Student: The target is the bacterial sulfur carrier protein ThiS: MQIVLNEEPRTFAAGATVADLVGTLGLGPRRIAVEVNRAVVPRAEYGSTVLHDGDTVEVIHFVGGG

The starting nanobody, numbered sequentially like the target, is: EVQLVESGGGLVQPGGSLRLSCAASGGTISNSIMGWFRQAPGKEREFVAAILVSDELTAYADSVKGRFTISADNSKNTAYLQMNSLKPEDTAVYYCAKRSGLRVADWGQGTLVTVSS

The two are predicted to dock like this:
């Protein structure tokens, strides 16, 4: 399965979730938002949101003090 | 696709407060990143604040941190910007925005805020 993550292609196993994708980023910034096909996936739904071939995923960092 | 309508702008004295509202229609804001931007005459549009509505995660430009607060009310499908301790430098047209990926997908029409004696 191939997706586009932040405008770069990435390969994941079939049936991978947003939680799996975020997990591959390791211990990255906790202040992030994830969009799949231009819709925000709430953090509570990471584990139940399945990625499909050709999905566009954006990981957005919330920076600054607030 | 989503229509954004700002309100609450006006003329205010330095040190004053205003609350801007951004009512959304044609889609919910609950699964969105909402933001406020501003543009002063002769300057580029600049970021002011953003909120990840579902998780209430916020970010602010350094120039407004501690004075402005972004919030959202899902039941009214509306985002807000509370602006306190206003300065003449805050004078600008303020735009509500809905983000899609790395770019703003939808803009409101803008509401003018003038901070002057």
């Amino acid at each position: 399965m191939q997706i586009v993550l932040n405008e770069e292609p990435r390969t994941f196993a079939a049936g991978a979730t947003v939680a799996d994708l975020v997990g591959t980023l390791g211990l990255g910034p906790r202040r992030i938002a994830v969009e799949v096909n231009r819709a925000v996936v709430p953090r509570a739904e990471y584990g139940s949101t399945v990625l499909h071939d050709g999905d566009t995923v954006e990981v957005i960092h919330f920076v600054g003090g607030g | 696709e989503v229509q954004l309508v700002e309100s609450g702008g006006g003329l205010v004295q330095p040190g004053g407060s205003l609350r801007l509202s951004c009512a959304a229609s044609g889609g919910t804001i609950s699964n969105s990143i909402m933001g406020w931007f501003r543009q002063a005459p002769g300057k580029e549009r600049e970021f002011v604040a953003a909120i990840l509505v579902s998780d209430e995660l916020t970010a602010y430009a350094d120039s407004v941190k501690g004075r402005f607060t972004i919030s959202a009310d899902n039941s009214k499908n509306t985002a807000y910007l509370q602006m306190n301790s206003l300065k003449p430098e805050d004078t600008a047209v303020y735009y509500c925005a809905k983000r899609s990926g790395l770019r703003v997908a939808d803009w409101g029409q803008g509401t003018l805020v003038t901070v002057s004696s």

Tutor: Every structure here, and every gain, loss or lack of change, is computed rather than measured.

Student: What does L52F do in the binder's CDR2?

Tutor: It is predicted to weaken binding. Leu52 rests against a hydrophobic patch formed by target Ala33, Val40 and Phe62, whereas the Phe52 design has no reliable placement on the target. The ring may be too bulky for that space.

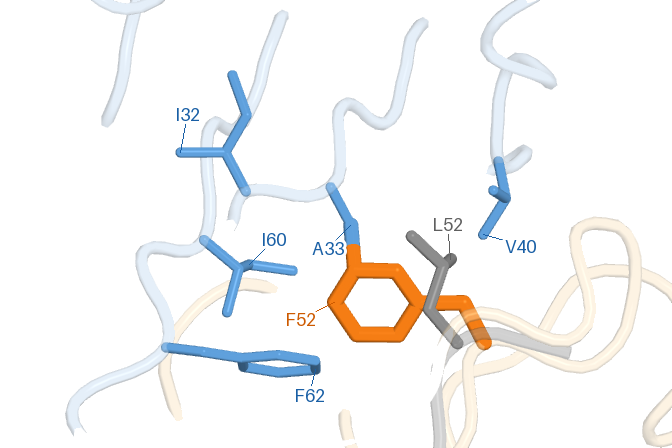
L52F near target Ala33, Val40 and Phe62, with the old side chain gray, the new one orange and target residues blue. Only one of the repeated predictions is pictured each time, with dashes for its possible hydrogen bonds; the discussion ignores those that don't recur across predictions.

Student: What about L52W with T58W, both in CDR2?

Tutor: This design is predicted to bind more weakly. In the parent sequence, the best so far, Leu52 covers the patch and the Thr58 backbone hydrogen-bonds to target Arg31. With both tryptophans the binding arrangement is uncertain, possibly through crowding.

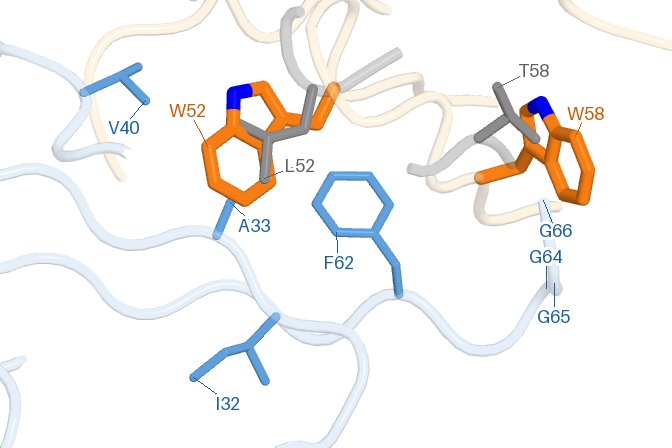
L52W and T58W with target Ala33, Val40, Phe62 and Gly64 to Gly66.

Student: And the milder pair L52I and D55N?

Tutor: Weaker binding is predicted here too. Isoleucine branches closer to the backbone than leucine, and asparagine removes the charge of Asp55, which lies against target Arg43. Either could matter, but the new contacts cannot be assigned.

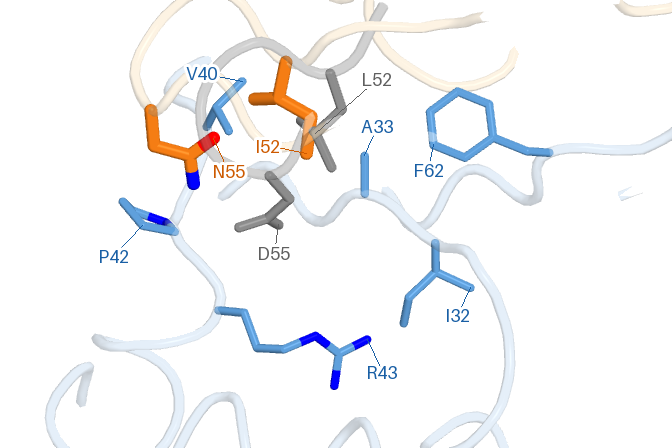
L52I and D55N with target Ala33, Val40, Arg43 and Phe62.

Student: How do S32L in CDR1 and I51P in CDR2 fare?

Tutor: They are predicted to weaken binding. Ser32 only grazes target Val40, as Ile51 does target Phe62, and the new design has no dependable fit. Proline might distort the backbone beside Leu52, though its effect is not isolated.

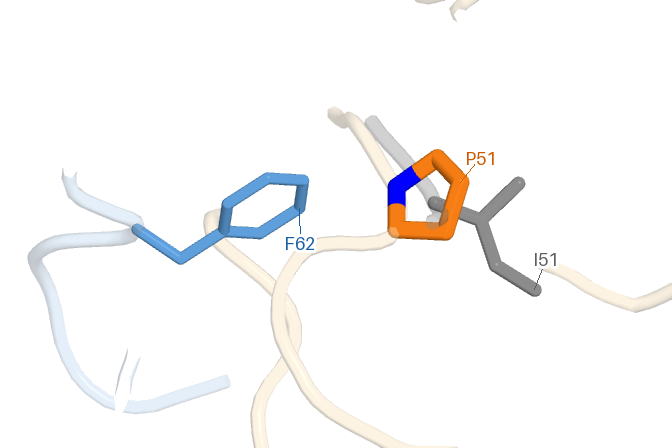
I51P near target Phe62, with the variant overlaid on the parent pose.

Student: Suppose the swaps are L52R and, in CDR3, S100R?

Tutor: The nanobody is predicted to bind more weakly, and its position becomes unclear. One arginine puts a charge where Leu52 meets the hydrophobic patch. The other replaces a serine that hydrogen-bonds to target Arg38, so repulsion is also plausible.

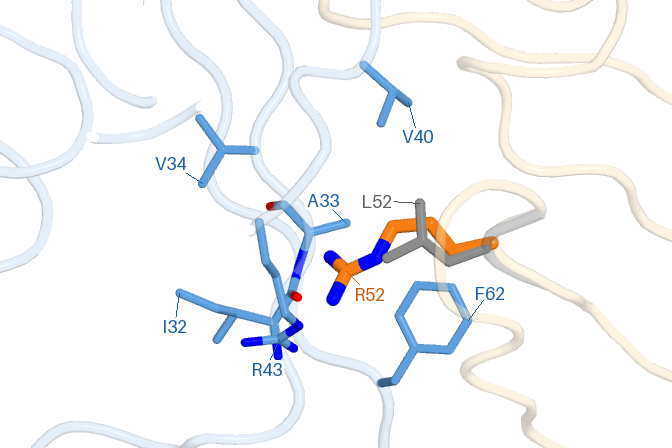
L52R overlaid on the parent pose, near target Ala33, Val40 and Phe62.

Student: What happens with D55G and G101R?

Tutor: Predicted binding weakens. Glycine removes the side chain that meets target Arg43, while arginine adds bulk in CDR3, where the Gly101 backbone hydrogen-bonds to target Glu35. Without a trustworthy model of the new complex, the cause stays open.

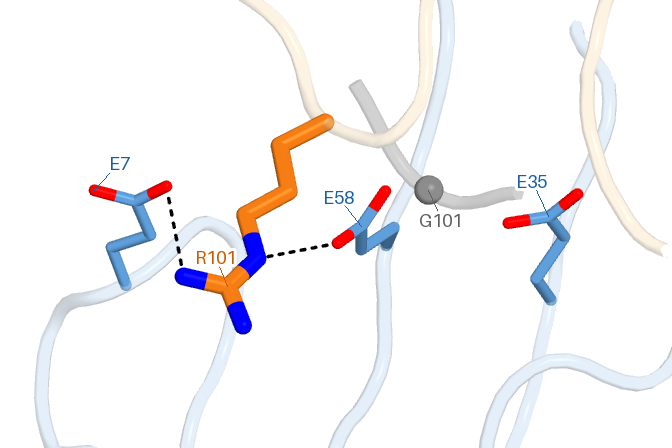
G101R with target Glu7, Glu35 and Glu58.

Student: And S54R with G101S?

Tutor: That pair is predicted to weaken binding. In the parent sequence, Ser54 in CDR2 leans on target Pro42, and Gly101 bonds to target Glu35. Where their replacements sit is unresolved.

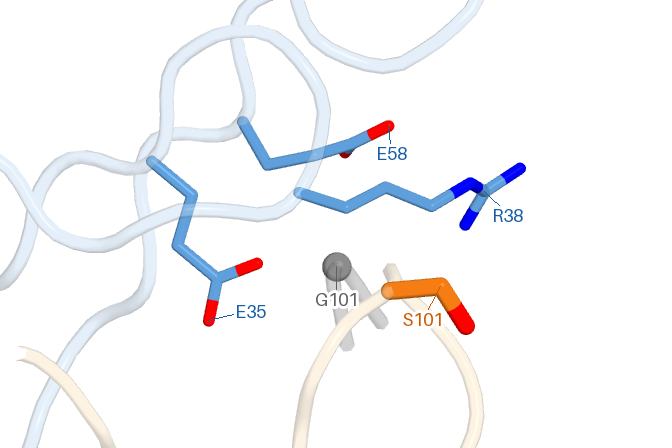
G101S superimposed on the parent pose, with target Glu35, Arg38 and Glu58.

Student: What if G101S comes with S54G instead?

Tutor: This design is also predicted to bind more weakly, with no settled placement. Glycine leaves no side chain to meet target Pro42. The shared G101S is a suspect, but both designs also lose Ser54. The starting nanobody remains the parent sequence.

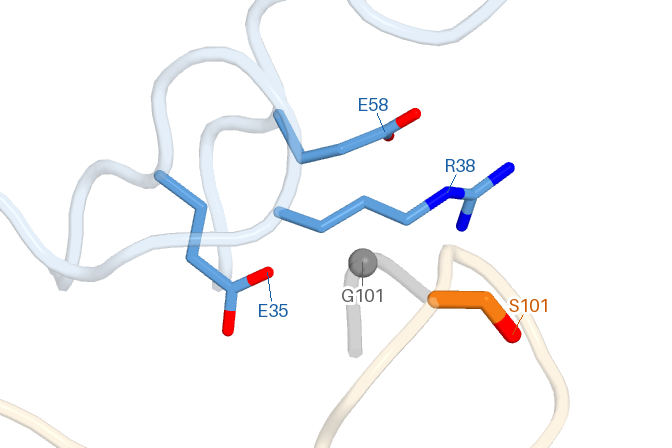
G101S from this design on the parent pose, beside target Glu35, Arg38 and Glu58.

Student: What does N31R do in CDR1?

Tutor: It is predicted to strengthen binding greatly. Asn31 makes a backbone-to-backbone hydrogen bond with target Val40. The binder's new Arg31 instead lies against target Pro42 and forms a salt bridge with target Glu45. Its length and positive charge probably explain the gain, and N31R joins the parent sequence.

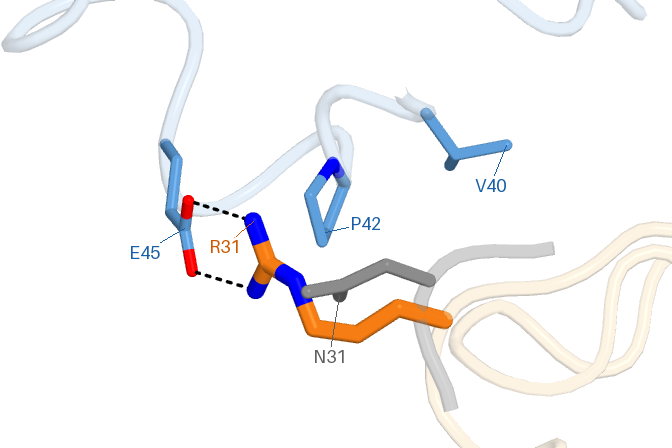
N31R with target Val40, Pro42 and Glu45.

Student: How about S100V and L102R in CDR3?

Tutor: This design is predicted to bind more tightly, and both swaps are kept. Val100 packs against target Arg38, replacing a hydrogen bond. Leu102 touches target Glu7, whereas Arg102 touches target Asn6 and forms a salt bridge with target Glu58. That charge pair may outweigh the loss of contacts between framework Tyr60 and target Gly64 and Gly66, but neither swap is tested alone.

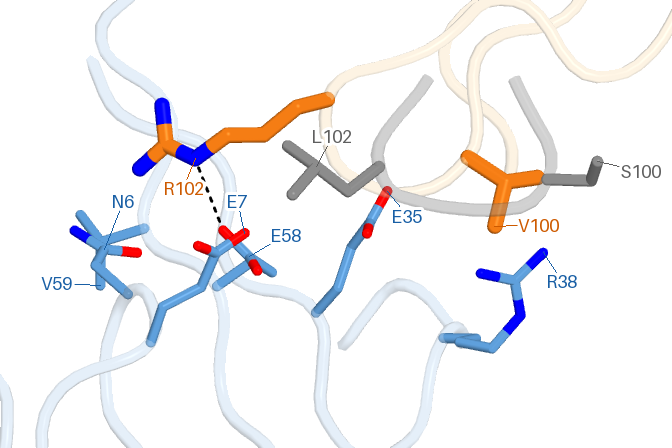
S100V and L102R with target Asn6, Glu7, Arg38 and Glu58.

Student: What comes of S54R with R99Y?

Tutor: They are predicted to weaken binding. Arg54 keeps the contact with target Pro42 and adds a salt bridge to target Glu45. In CDR3, Arg99 brushes target Glu35 and Ile60, and Tyr99 only Glu35. Binder Asp55 also gains contact with Pro42, and Arg102 bonds to the backbone of target Val59. These contacts do not explain the decline.

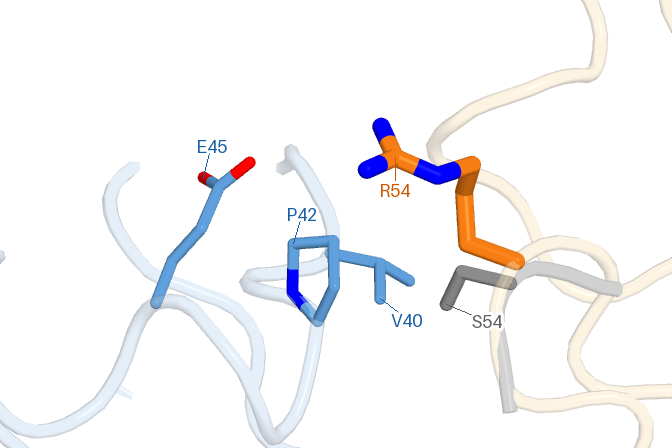
S54R with target Val40, Pro42 and Glu45.

Student: And R99L with G101Q?

Tutor: Together they are predicted to strengthen binding, so both enter the parent sequence. Leu99 hardly reaches target Glu35. Gln101 keeps glycine's backbone bond to Glu35, adds a hydrogen bond to target Arg38 and rests against target Glu58. Binder Arg102 also gains the bond to Val59. Glutamine's neutral amide plausibly suits this mix of charges, although R99L may contribute.

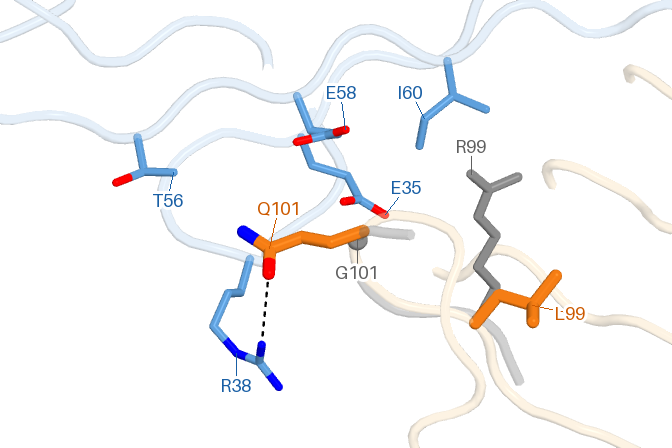
R99L and G101Q with target Glu35, Arg38, Glu58 and Ile60.

Student: What do D55Y and L99G do?

Tutor: The design is predicted to bind far more weakly, and cannot be placed with confidence. Asp55 hydrogen-bonds to the backbone of target Arg43, which tyrosine may not manage. Leu99 makes little contact, but glycine there could loosen CDR3.

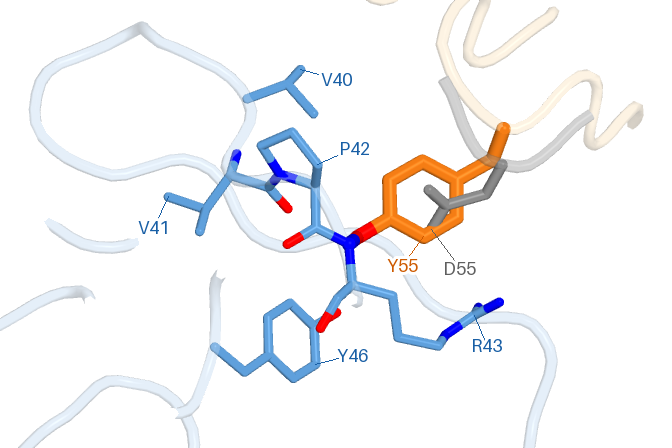
D55Y with target Pro42, Arg43 and Tyr46.

Student: How does I33L in CDR1 fare with L52P?

Tutor: Much weaker binding is predicted. Both positions lose contact with target Val40, though both still touch target Phe62 and Pro52 still meets target Ala33. Binder Arg31 gains a backbone bond to Val40, while Gln101 loses its packing against target Glu58. Poorer coverage of the hydrophobic patch is a likely cause.

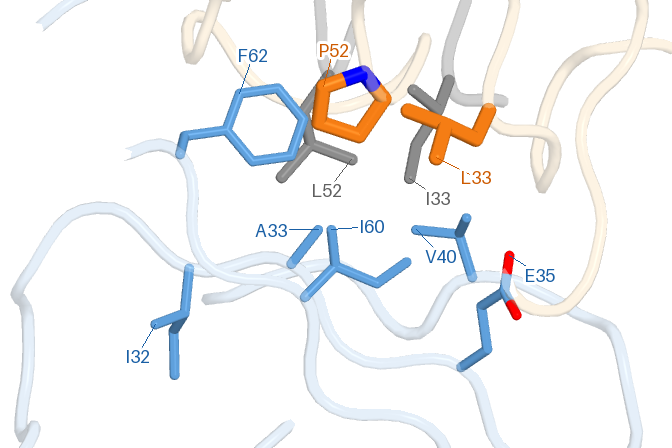
I33L and L52P with target Ala33, Val40 and Phe62.

Student: What about L52W by itself?

Tutor: It is predicted to weaken binding sharply. Leucine's fit against target Ala33, Val40 and Phe62 gives way to an uncertain arrangement. As with phenylalanine, this suggests that shape matters here as well as hydrophobicity.

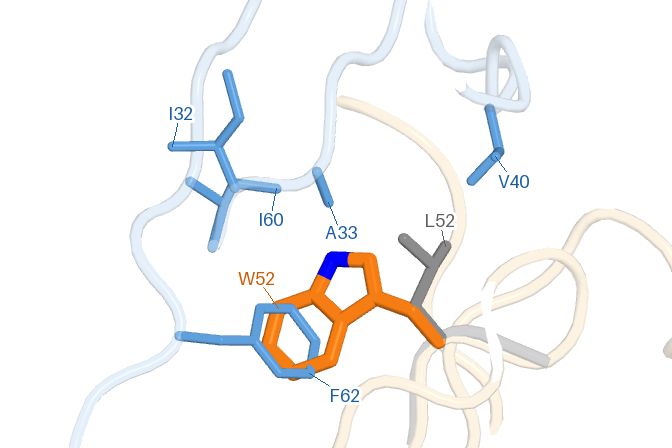
L52W overlaid on the parent pose, with target Ala33, Val40 and Phe62.

Student: And I51V next door?

Tutor: Predicted binding is about the same, so the parent sequence keeps Ile51. Either side chain only skims target Phe62, which may be why the trim is tolerated. Binder Arg31 gains a backbone bond to target Val40 without evident benefit.

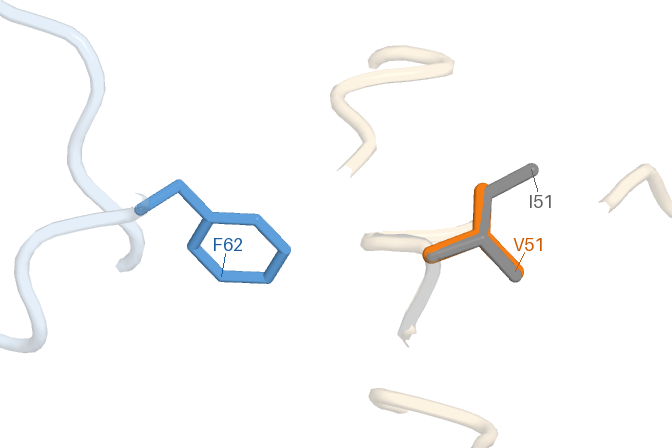
I51V beside target Phe62.

Student: What happens with S54P and V100H?

Tutor: This design is predicted to bind much more weakly. Pro54 keeps serine's contact with target Pro42 and also reaches target Val40. His100 lies against target Arg38, as valine does, and adds a hydrogen bond to its backbone, while binder Asp55 gains packing against target Arg43. These added contacts do not account for the drop, though proline might strain the CDR2 loop.

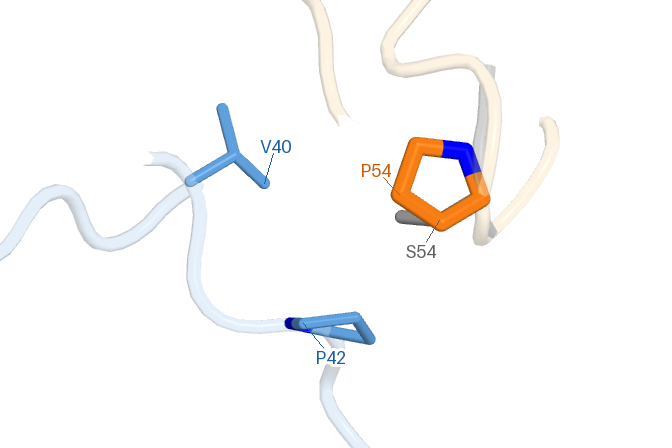
S54P with target Val40 and Pro42.

Student: Which design comes out best overall?

Tutor: The one carrying N31R, R99L, S100V, G101Q and L102R, predicted to bind far more tightly than the start: EVQLVESGGGLVQPGGSLRLSCAASGGTISRSIMGWFRQAPGKEREFVAAILVSDELTAYADSVKGRFTISADNSKNTAYLQMNSLKPEDTAVYYCAKLVQRRVADWGQGTLVTVSS

Its interface is modelled with confidence. In that model, binder Tyr60 does contact target Gly64 and Gly66, and Arg102 lies against target Ile60.

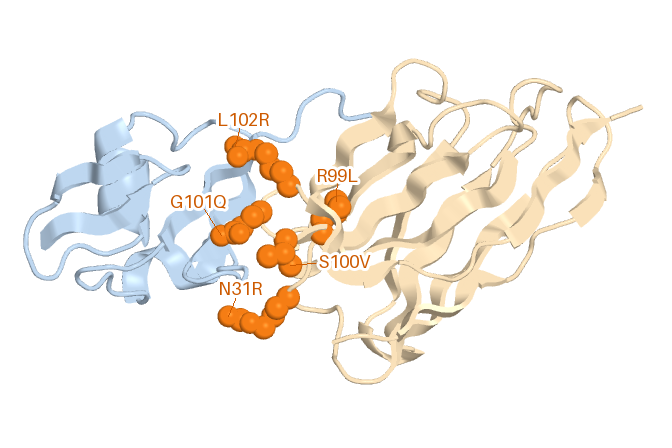
The whole complex, with the target pale blue, the binder pale orange and side chains changed from the start as orange spheres.

Student: So what does this target want from a binder?

Tutor: The predictions favor aliphatic side chains on its hydrophobic patch, with binder Ile33 and Leu52 covering target Val40 and Phe62, and Leu57 also meeting Phe62. Around that patch they favor long polar side chains. Binder Arg31, pairing with target Glu45, has the clearest support. Arg102 at target Glu58, and Gln101 and Val100 at target Arg38, are supported by paired swaps only.

They disfavor aromatic rings at binder position 52, and every design replacing Leu52 is predicted to bind more weakly. They also lean toward keeping the small Ser54 and the hydrogen-bonding Asp55, and avoiding proline in CDR2, though those swaps never come alone. An extra salt bridge does not guarantee tighter predicted binding.